Designing a nanobody against a thioredoxin-like protein

The target is a thioredoxin-like protein from Oryzihumus leptocrescens.

Target sequence: MRSDDGRVTVELLVVRDCAHAEAAGIVLAHALAAEGLAPDFEVVLVDTAEQAQARRFVGSPSFVVDGRDLFESPDAVPGVACRVYGTARGLSGLPDESELRLALRAALED

Starting nanobody, numbered sequentially rather than by an antibody scheme: DVQLVESGGGLVQPGGSLRLSCAASESIFSSIFMAWYRQGPGEQRELVAVISRSGLTVYADSVKGRFTISRDNAKNMVYLLMSNLRPEDTAVYYCNRLSPDPWGQGTQVTVSS

Modelled complex:
């Protein structure tokens, strides 16, 4: 869901001590700026299974726009866990920036 | 008391250098990300540089190779070393975390002959 004032709400969801949290935020900030968007987002810590379920959080890091995971996976189960992304170079803890930018554009078209 | 205080701005000639400083309260500085932004006359505020707690950095393309962001975690300070300044770098410069609220007063940088 969009915010009350029509702004796009961007959130970076991570677990405590996520090894990829810093790199994820750097890539997200750069991707937002490259798309002409305000490069600010909230970092949200997901500590418990209850929090993970409430947010439909399937692993750290997750990139959420207006409450919707940019990389939806219908088979994934919410939980306090690490996340793996498929990239051109194989499996990674982060998506490629180009894929993140594409996902951002797609989310804004809806 | 939560506060952001930017300083180090001033008038400088093209090609010159300045070092901006940001003193942040511990609650703001404890954020994973700190950043410098700038806002030129009649423009929207734009990201200039980001630094993570461990020192990972990214820069806007317009400043890459000329500006360096750094931080001193012991002093809760963030810095922006600006080199080879151009007239288009003229702006009010702000520091903040990546989910900023509220903003400090900023520090004016004017690049003019």
């Amino acid at each position: 869901m969009r915010s009350d004032d029509g702004r796009v709400t961007v959130e970076l969801l991570v677990v405590r001590d996520c090894a990829h949290a810093e790199a994820a935020g750097i890539v997200l900030a750069h991707a937002l700026a490259a798309e002409g968007l305000a490069p600010d987002f909230e970092v949200v810590l997901v500590d418990t299974a209850e929090q993970a379920q409430a947010r439909r959080f399937v692993g750290s890091p997750s990139f959420v726009v207006d409450g919707r995971d940019l990389f939806e996976s219908p088979d994934a189960v919410p939980g306090v866990a690490c996340r793996v992304y498929g990239t051109a170079r194989g499996l990674s803890g982060l998506p490629d920036e180009s894929e993140l930018r594409l996902a951002l554009r797609a989310a804004l078209e809806d | 008391d939560v506060q952001l205080v930017e300083s180090g701005g001033g008038l400088v000639q093209p090609g010159g250098s300045l070092r901006l400083s940001c003193a942040a309260s511990e609650s703001i500085f404890s954020s994973i990300f700190m950043a410098w932004y700038r806002q030129g006359p009649g423009e929207q505020r734009e990201l200039v540089a980001v630094i993570s707690r461990s020192g990972l950095t990214v820069y806007a393309d317009s400043v890459k190779g000329r500006f360096t962001i750094s931080r001193d975690n012991a002093k809760n300070m963030v810095y922006l070393l600006m080199s080879n300044l151009r007239p288009e770098d003229t702006a009010v410069y702000y520091c903040n975390r990546l989910s900023p609220d509220p903003w400090g007063q900023g520090t004016q940088v004017t690049v003019s002959s």

All structures and binding outcomes here are computed predictions, and none comes from an experiment.

Candidate 1. If p.Val58Ser is introduced into the starting binder, which is the first baseline, does binding go down? Prediction: No, it holds steady. Val58 in CDR2 rests against Ile26 and His30 of a target helix, whereas the smaller, polar serine only grazes them. This packing therefore seems to contribute little. The edit is not kept.

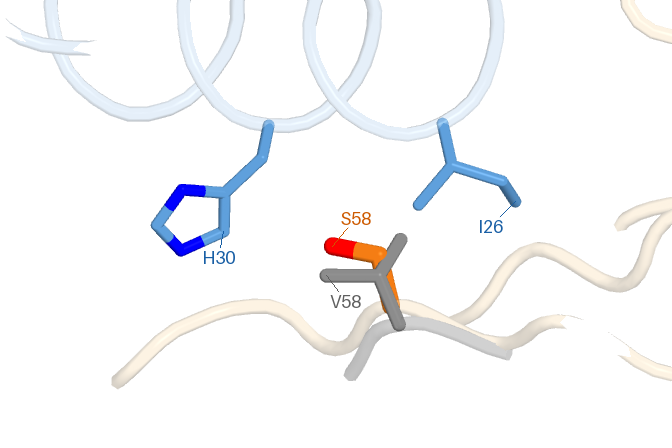
The p.Val58Ser edit beside target Ile26 and His30, with the old side chain gray, the new one orange and target residues blue. These views use one predicted model apiece and draw its polar contacts as dashes; the text goes by what most predictions agree on, which may be fewer bonds.

Candidate 2. Should p.Phe33Trp bind the target worse than the baseline? Prediction: Yes, far worse. Phe33 in CDR1 lies against target Glu22, Gly25, Ile26, Phe41 and Val43, bridging the helix and a neighboring loop and strand. With tryptophan, no reliable complex emerges. The larger ring system may be too bulky for this mostly nonpolar site. Phe33 stays.

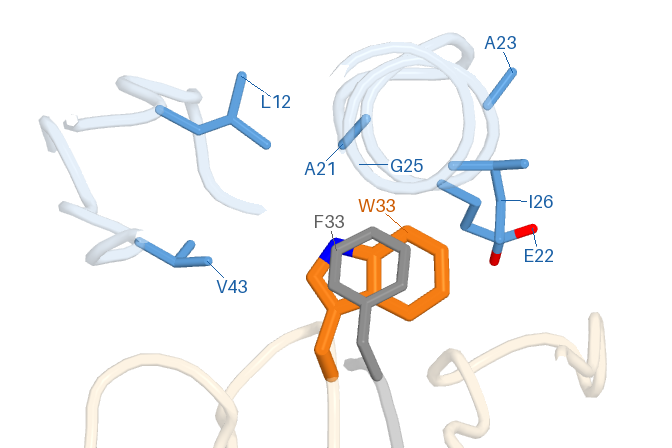
The p.Phe33Trp edit among target Leu12, Ala21, Glu22, Ala23, Gly25, Ile26 and Val43.

Candidate 3. Is it true or false that p.Ser54Asn strengthens binding? Prediction: False; binding gets much weaker. Ser54 in CDR2 hydrogen-bonds to target Glu22 through both its backbone and its side chain, while the asparagine candidate has no dependable placement. Asparagine can donate hydrogen bonds too, but its longer amide probably cannot reproduce the geometry of a short hydroxyl beside the carboxylate. The edit is dropped.

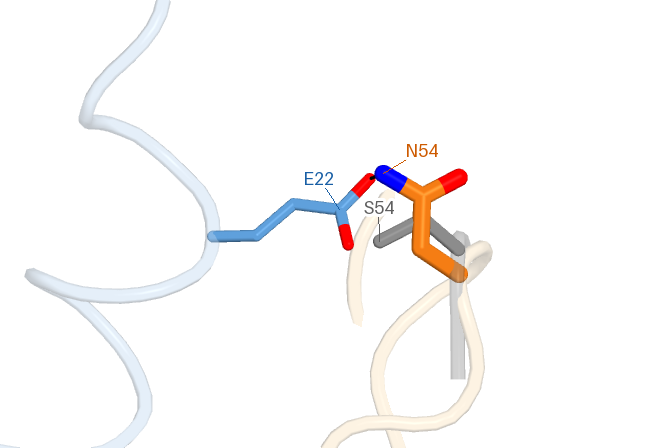
The p.Ser54Asn edit next to target Glu22.

Candidate 4. How does p.Leu56Gly compare with the baseline in affinity? Prediction: It matches the baseline closely. Leu56 in CDR2 covers target Glu22 and Ala23, while glycine only brushes target Ile26. The binder shifts, so that its Ile32 meets target Ala21 and its Tyr37 touches and hydrogen-bonds to target Asp40. Binder Val50 and Pro100 lose target Ile26 and Asp40, respectively. These gains and losses may cancel, and the baseline stands.

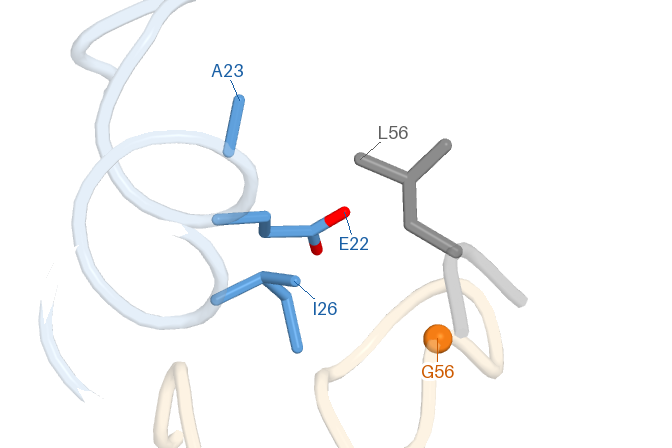
The p.Leu56Gly edit with target Glu22, Ala23 and Ile26.

Candidate 5. Does p.Phe33Lys + p.Ser52Tyr gain or lose affinity against the baseline? Prediction: It loses a great deal. The binder gives up both the Phe33 ring and the CDR2 Ser52 hydroxyl that bonds to target Glu22, and no clear binding mode remains. A charge in a nonpolar site or a bulky ring in place of serine could each be responsible, and this pair cannot separate them. Neither edit is kept.

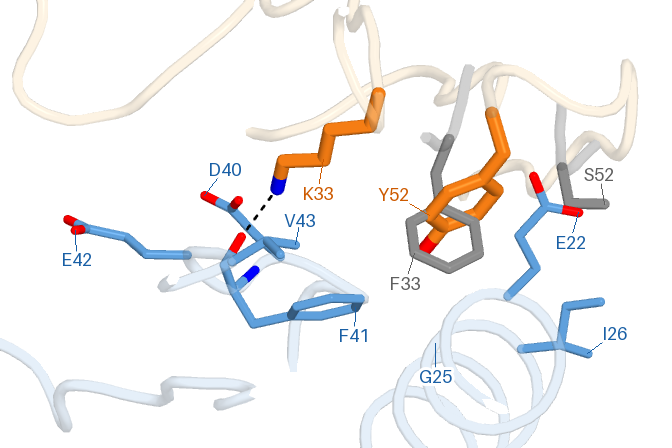
The p.Phe33Lys + p.Ser52Tyr edits near target Glu22, Gly25, Ile26 and Asp40 through Val43.

Candidate 6. Should p.Val50Glu + p.Leu98Ile be considered a gain-of-binding candidate? Prediction: No, it loses binding heavily. In the baseline, Val50 in CDR2 contacts target Ile26, and Leu98 in CDR3 leans on target Phe41, with a hydrogen bond joining their backbones. The edited binder cannot be placed reliably. Burying an acid may be costly, as may moving the branch of residue 98 nearer its backbone, but neither edit is tested alone. Both are discarded.

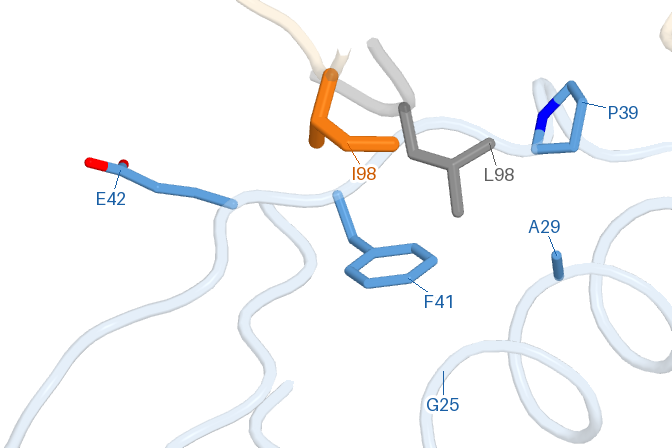
The p.Leu98Ile edit, laid onto the earlier design's pose, with target Gly25, Ala29, Pro39, Phe41 and Glu42.

Candidate 7. If p.Tyr59Phe is introduced, does binding go down? Prediction: No, it goes up. The edit removes a hydroxyl from a CDR2 ring at the edge of the interface. Tyrosine and phenylalanine alike only skim target His30, so the contacts do not explain the gain. This candidate becomes the baseline.

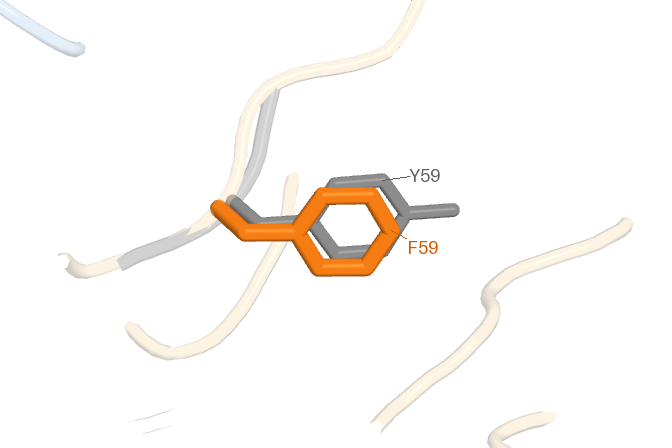
The p.Tyr59Phe edit, with no target residue near enough to be drawn.

Candidate 8. Should p.Ser99Pro bind worse than the baseline? Prediction: Yes, much worse. Ser99 in CDR3 makes only glancing contact with target Asp40 and Phe41, yet proline leaves the complex without a trustworthy arrangement. Proline restricts the backbone and removes its amide hydrogen, which may distort the loop that presents binder Leu98. Ser99 is retained.

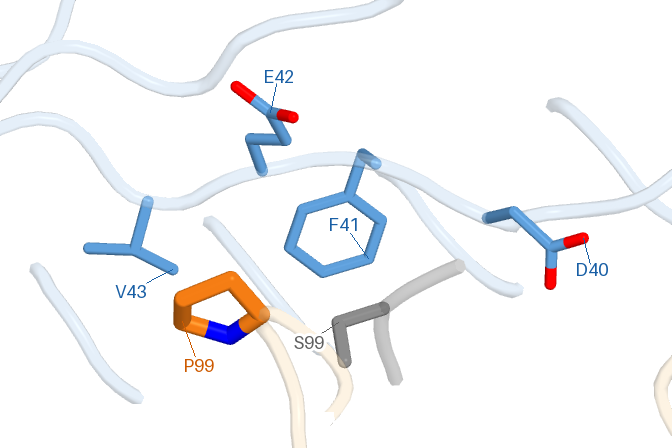
The p.Ser99Pro edit alongside target Asp40, Phe41, Glu42 and Val43.

Candidate 9. Is it true or false that p.Leu98Trp strengthens binding? Prediction: False; binding weakens sharply. Binder Leu98 sits against target Phe41, and with tryptophan there the binder finds no convincing position. An aromatic partner for phenylalanine is chemically plausible, but the space probably cannot take such a broad, rigid side chain. The baseline is unchanged.

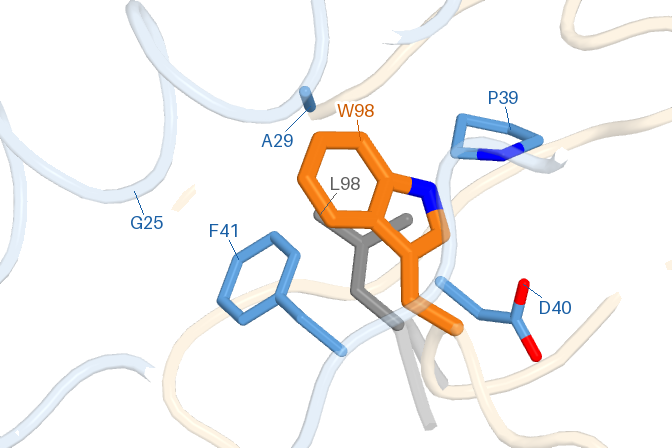
The p.Leu98Trp edit, laid onto the earlier design's pose, with target Gly25, Ala29, Pro39, Asp40 and Phe41.

Candidate 10. How does the affinity of p.Ser52Ala compare with that of the baseline? Prediction: It is about the same. Alanine loses the hydrogen bond that binder Ser52 makes to target Glu22 but still touches that residue, and framework Leu47 gains contact with target Ala29. The hydroxyl appears dispensable, perhaps because binder Ser54 also engages the carboxylate. The edit is not carried forward.

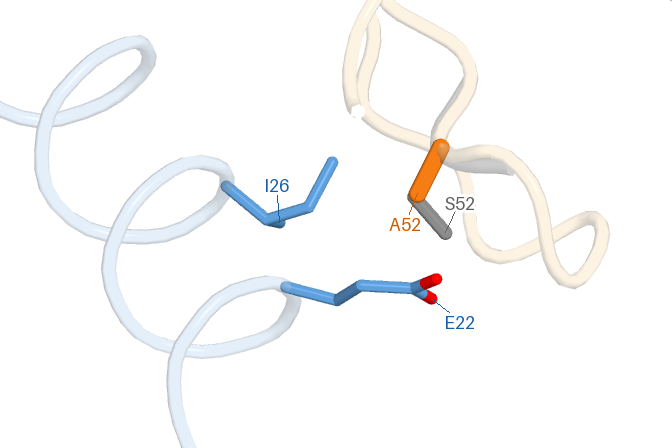
The p.Ser52Ala edit beside target Glu22 and Ile26.

Candidate 11. Does p.Ser54Thr gain or lose affinity? Prediction: Neither; affinity is conserved. Threonine keeps the backbone and side-chain hydrogen bonds to target Glu22 and adds packing against it, while binder Leu47 picks up target Ala29. Set beside the asparagine result, this suggests that position 54 needs a hydroxyl close to the backbone. The baseline keeps serine.

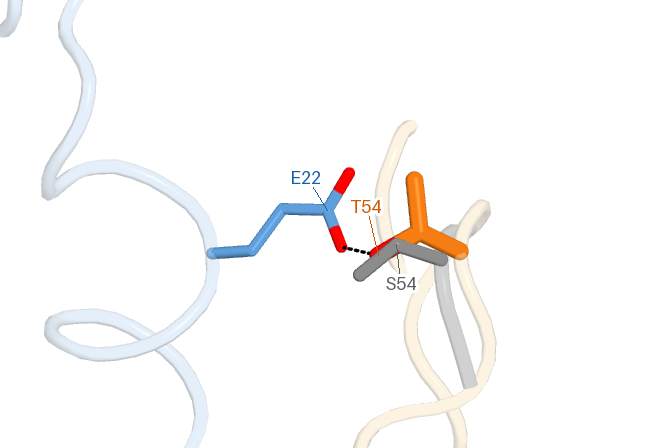
The p.Ser54Thr edit next to target Glu22.

Candidate 12. Does p.Phe33Thr count as a gain-of-binding edit? Prediction: No, it brings a large loss. The binder no longer has a well-defined position on the target. Threonine is probably too short to span from target Gly25 and Ile26 to Phe41 and Val43 as the phenyl ring does. The edit is rejected.

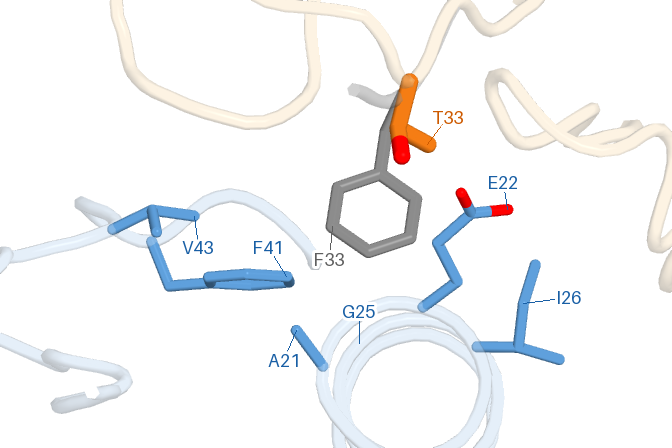
The p.Phe33Thr edit, laid onto the earlier design's pose, with target Ala21, Glu22, Gly25, Ile26, Phe41 and Val43.

Candidate 13. If p.Phe33Lys is introduced alone, does binding go down? Prediction: Yes, it drops steeply. Lysine might in principle pair with target Glu22, but no credible complex forms. A flexible, charged chain seems a poor substitute for a ring against target Ile26, Phe41 and Val43. This edit is enough to account for candidate 5, though the effect of binder Tyr52 remains unknown. Phe33 stays.

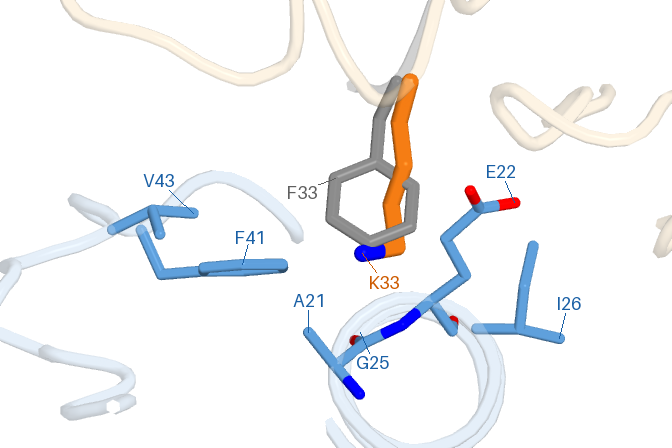
The p.Phe33Lys edit, laid onto the earlier design's pose, with target Ala21, Glu22, Gly25, Ile26, Phe41 and Val43.

Candidate 14. Should p.Phe33Ser bind worse than the baseline? Prediction: Yes, by a wide margin. The binding mode again becomes uncertain. Target Gly25 has no side chain, which leaves room on the helix for the binder's ring, and a small, polar serine presumably leaves that room unfilled. The baseline stands.

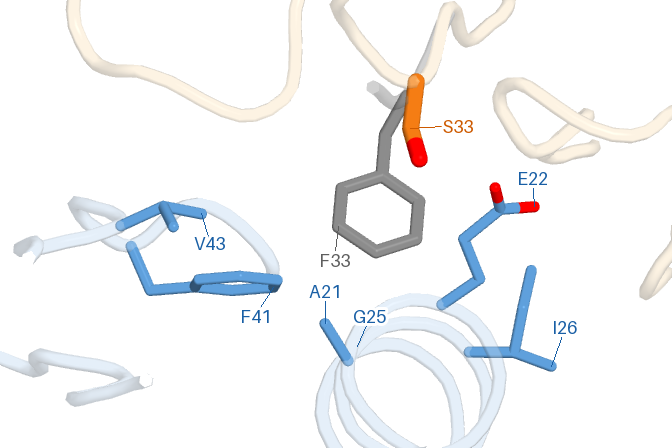
The p.Phe33Ser edit, laid onto the earlier design's pose, with target Ala21, Glu22, Gly25, Ile26, Phe41 and Val43.

Candidate 15. Is it true or false that p.Leu98Met strengthens binding? Prediction: True, binding improves. Methionine keeps leucine's contact with target Phe41 and forms a backbone-to-backbone hydrogen bond with target Val43 as the binder shifts. Binder Ile32, Leu47 and Val58 gain target Ala21, Asp40 and Ala29, respectively, while binder Tyr37, Val50 and Leu56 lose target Pro39, Ile26 and Glu22. An unbranched, flexible nonpolar chain may let CDR3 settle where tryptophan cannot. The edit joins p.Tyr59Phe in the baseline.

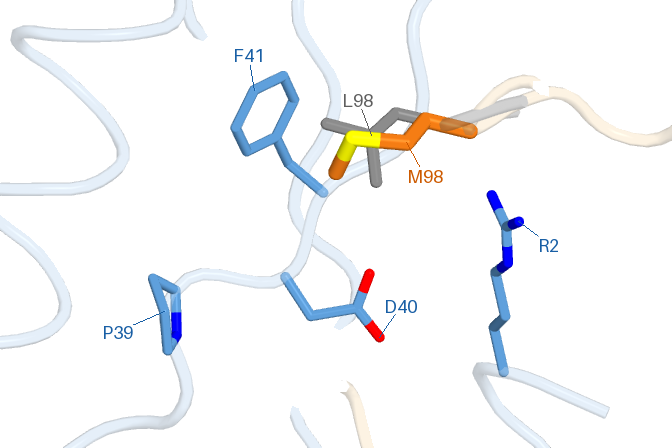
The p.Leu98Met edit, with the old binder laid onto the new pose, near target Arg2, Pro39, Asp40 and Phe41.

Candidate 16. How does p.Val58Ala + p.Asp101Ser compare with the baseline in affinity? Prediction: It outperforms the baseline. Binder Val58, by now against target Ala29 and Pro39, gives way to an alanine against target His30. Position 101 in CDR3 has no persistent target contact before or after. The binder moves again: its Leu47 trades target Asp40 for Ala29 and Ala33, its Tyr37 trades a hydrogen bond to target Asp40 for contact with Pro39, and its Ile32 leaves target Ala21. A smaller residue 58 may let the framework approach the helix, but removing the charge at 101 could also matter, so neither edit can take the credit. Both enter the baseline.

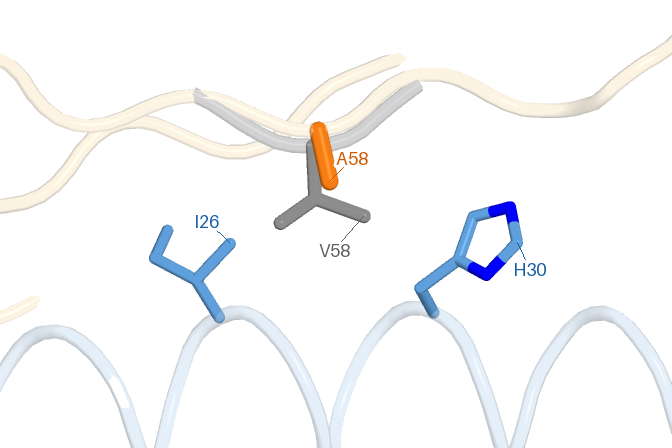
The p.Val58Ala edit, with the old binder laid onto the new pose, beside target Ile26 and His30.

Candidate 17. Does p.Phe33Thr + p.Arg53Pro gain or lose affinity? Prediction: It loses affinity severely. Binder Phe33 still spans its nonpolar site in the baseline, while Arg53 in CDR2 scarcely reaches target Glu22. With both edits, no reliable arrangement is found. Threonine alone causes a large predicted loss in candidate 12 and probably suffices here, so the effect of proline cannot be read. Neither edit is kept.

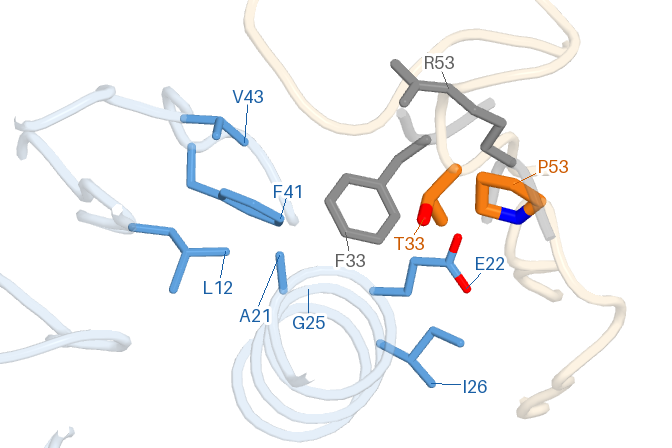
The p.Phe33Thr + p.Arg53Pro edits with target Leu12, Ala21, Glu22, Gly25, Ile26, Phe41 and Val43.

Candidate 18. Should p.Ser52Leu be considered a gain-of-binding edit? Prediction: No, binding falls greatly. Binder Ser52 fits against target Glu22 and Ile26 and hydrogen-bonds to the former, whereas leucine leaves the binder's placement unresolved. Since alanine is tolerated, crowding against the helix is a likelier cause than the missing hydroxyl. Ser52 remains.

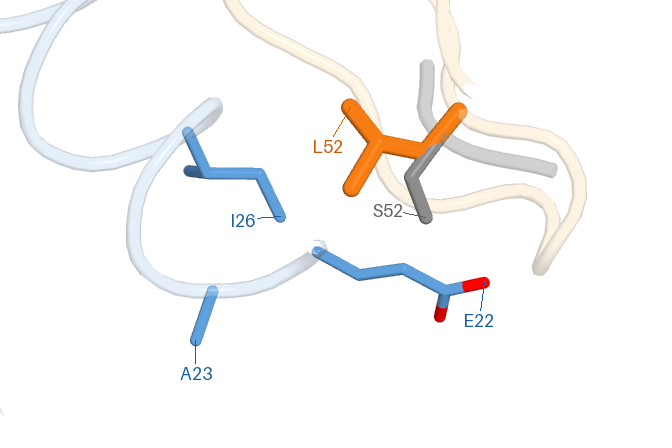
The p.Ser52Leu edit near target Glu22, Ala23 and Ile26.

Candidate 19. If p.Val50Trp + p.Ala58Asn is introduced, does binding go down? Prediction: No, it holds steady. Binder Trp50 keeps valine's contact with target Ile26, reaches target Ala29 and Phe41, and hydrogen-bonds to the backbone of target Pro39. Binder residue 58 moves from target His30 to Pro39. In the shifted complex, binder Ile32 gains target Ala21, and binder Tyr37 leaves target Pro39 to touch and hydrogen-bond to Asp40. Binder Phe33 and Leu47 lose target Ile26 and Ala29, respectively, which may offset the gains. The edits are not adopted.

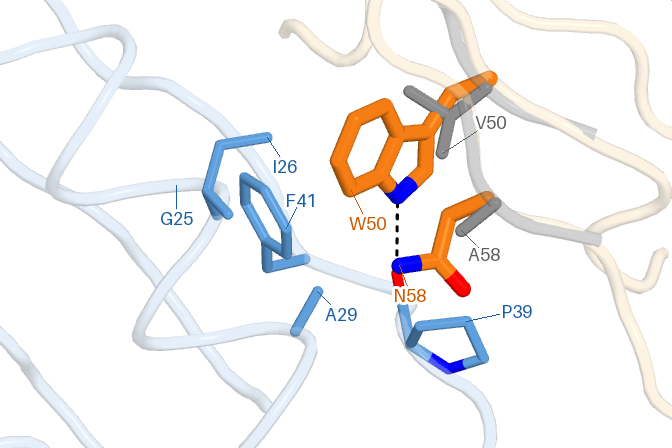
The p.Val50Trp + p.Ala58Asn edits, with the old binder laid onto the new pose, among target Gly25, Ile26, Ala29, Pro39 and Phe41.

The best design overall is candidate 16, which carries p.Val58Ala + p.Tyr59Phe + p.Leu98Met + p.Asp101Ser. It is predicted to bind far better than the starting nanobody, and its modeled interface is well defined.

Final sequence: DVQLVESGGGLVQPGGSLRLSCAASESIFSSIFMAWYRQGPGEQRELVAVISRSGLTAFADSVKGRFTISRDNAKNMVYLLMSNLRPEDTAVYYCNRMSPSPWGQGTQVTVSS

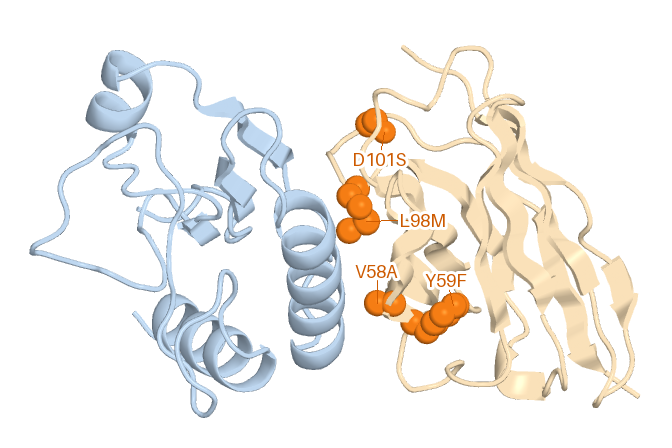
The whole final complex, with the target pale blue, the binder pale orange and the side chains that differ from the start as orange spheres.

The predictions favor a binder that covers the largely nonpolar surface between the target helix bearing Glu22 through Ala33 and the target stretch from Pro39 to Val43. At its center they favor phenylalanine at binder position 33, where the larger, smaller and charged replacements tried all bring large predicted losses. At binder position 98 they prefer flexible methionine to leucine and strongly disfavor tryptophan. In the final model, that methionine lies against target Ala29, Pro39 and Phe41, and its backbone hydrogen-bonds to that of Phe41.

Around target Glu22, the predictions favor small CDR2 side chains: serine or threonine at 54, and serine or alanine at 52. Binder positions 56 and 58 are more forgiving, and 50 accepts tryptophan, at least alongside Asn58. Framework residues extend the final interface, with binder Tyr37 and Leu47 against target Pro39 and binder Asp61 hydrogen-bonded to target His30. Binder Phe59 is favored for reasons the contacts do not reveal, and Ala58 and Ser101 are supported only as a pair.

Besides replacing Phe33 or placing tryptophan at 98, the binder changes that the predictions advise against are leucine at 52, asparagine at 54, proline at 99, and the combination of Glu50 with Ile98.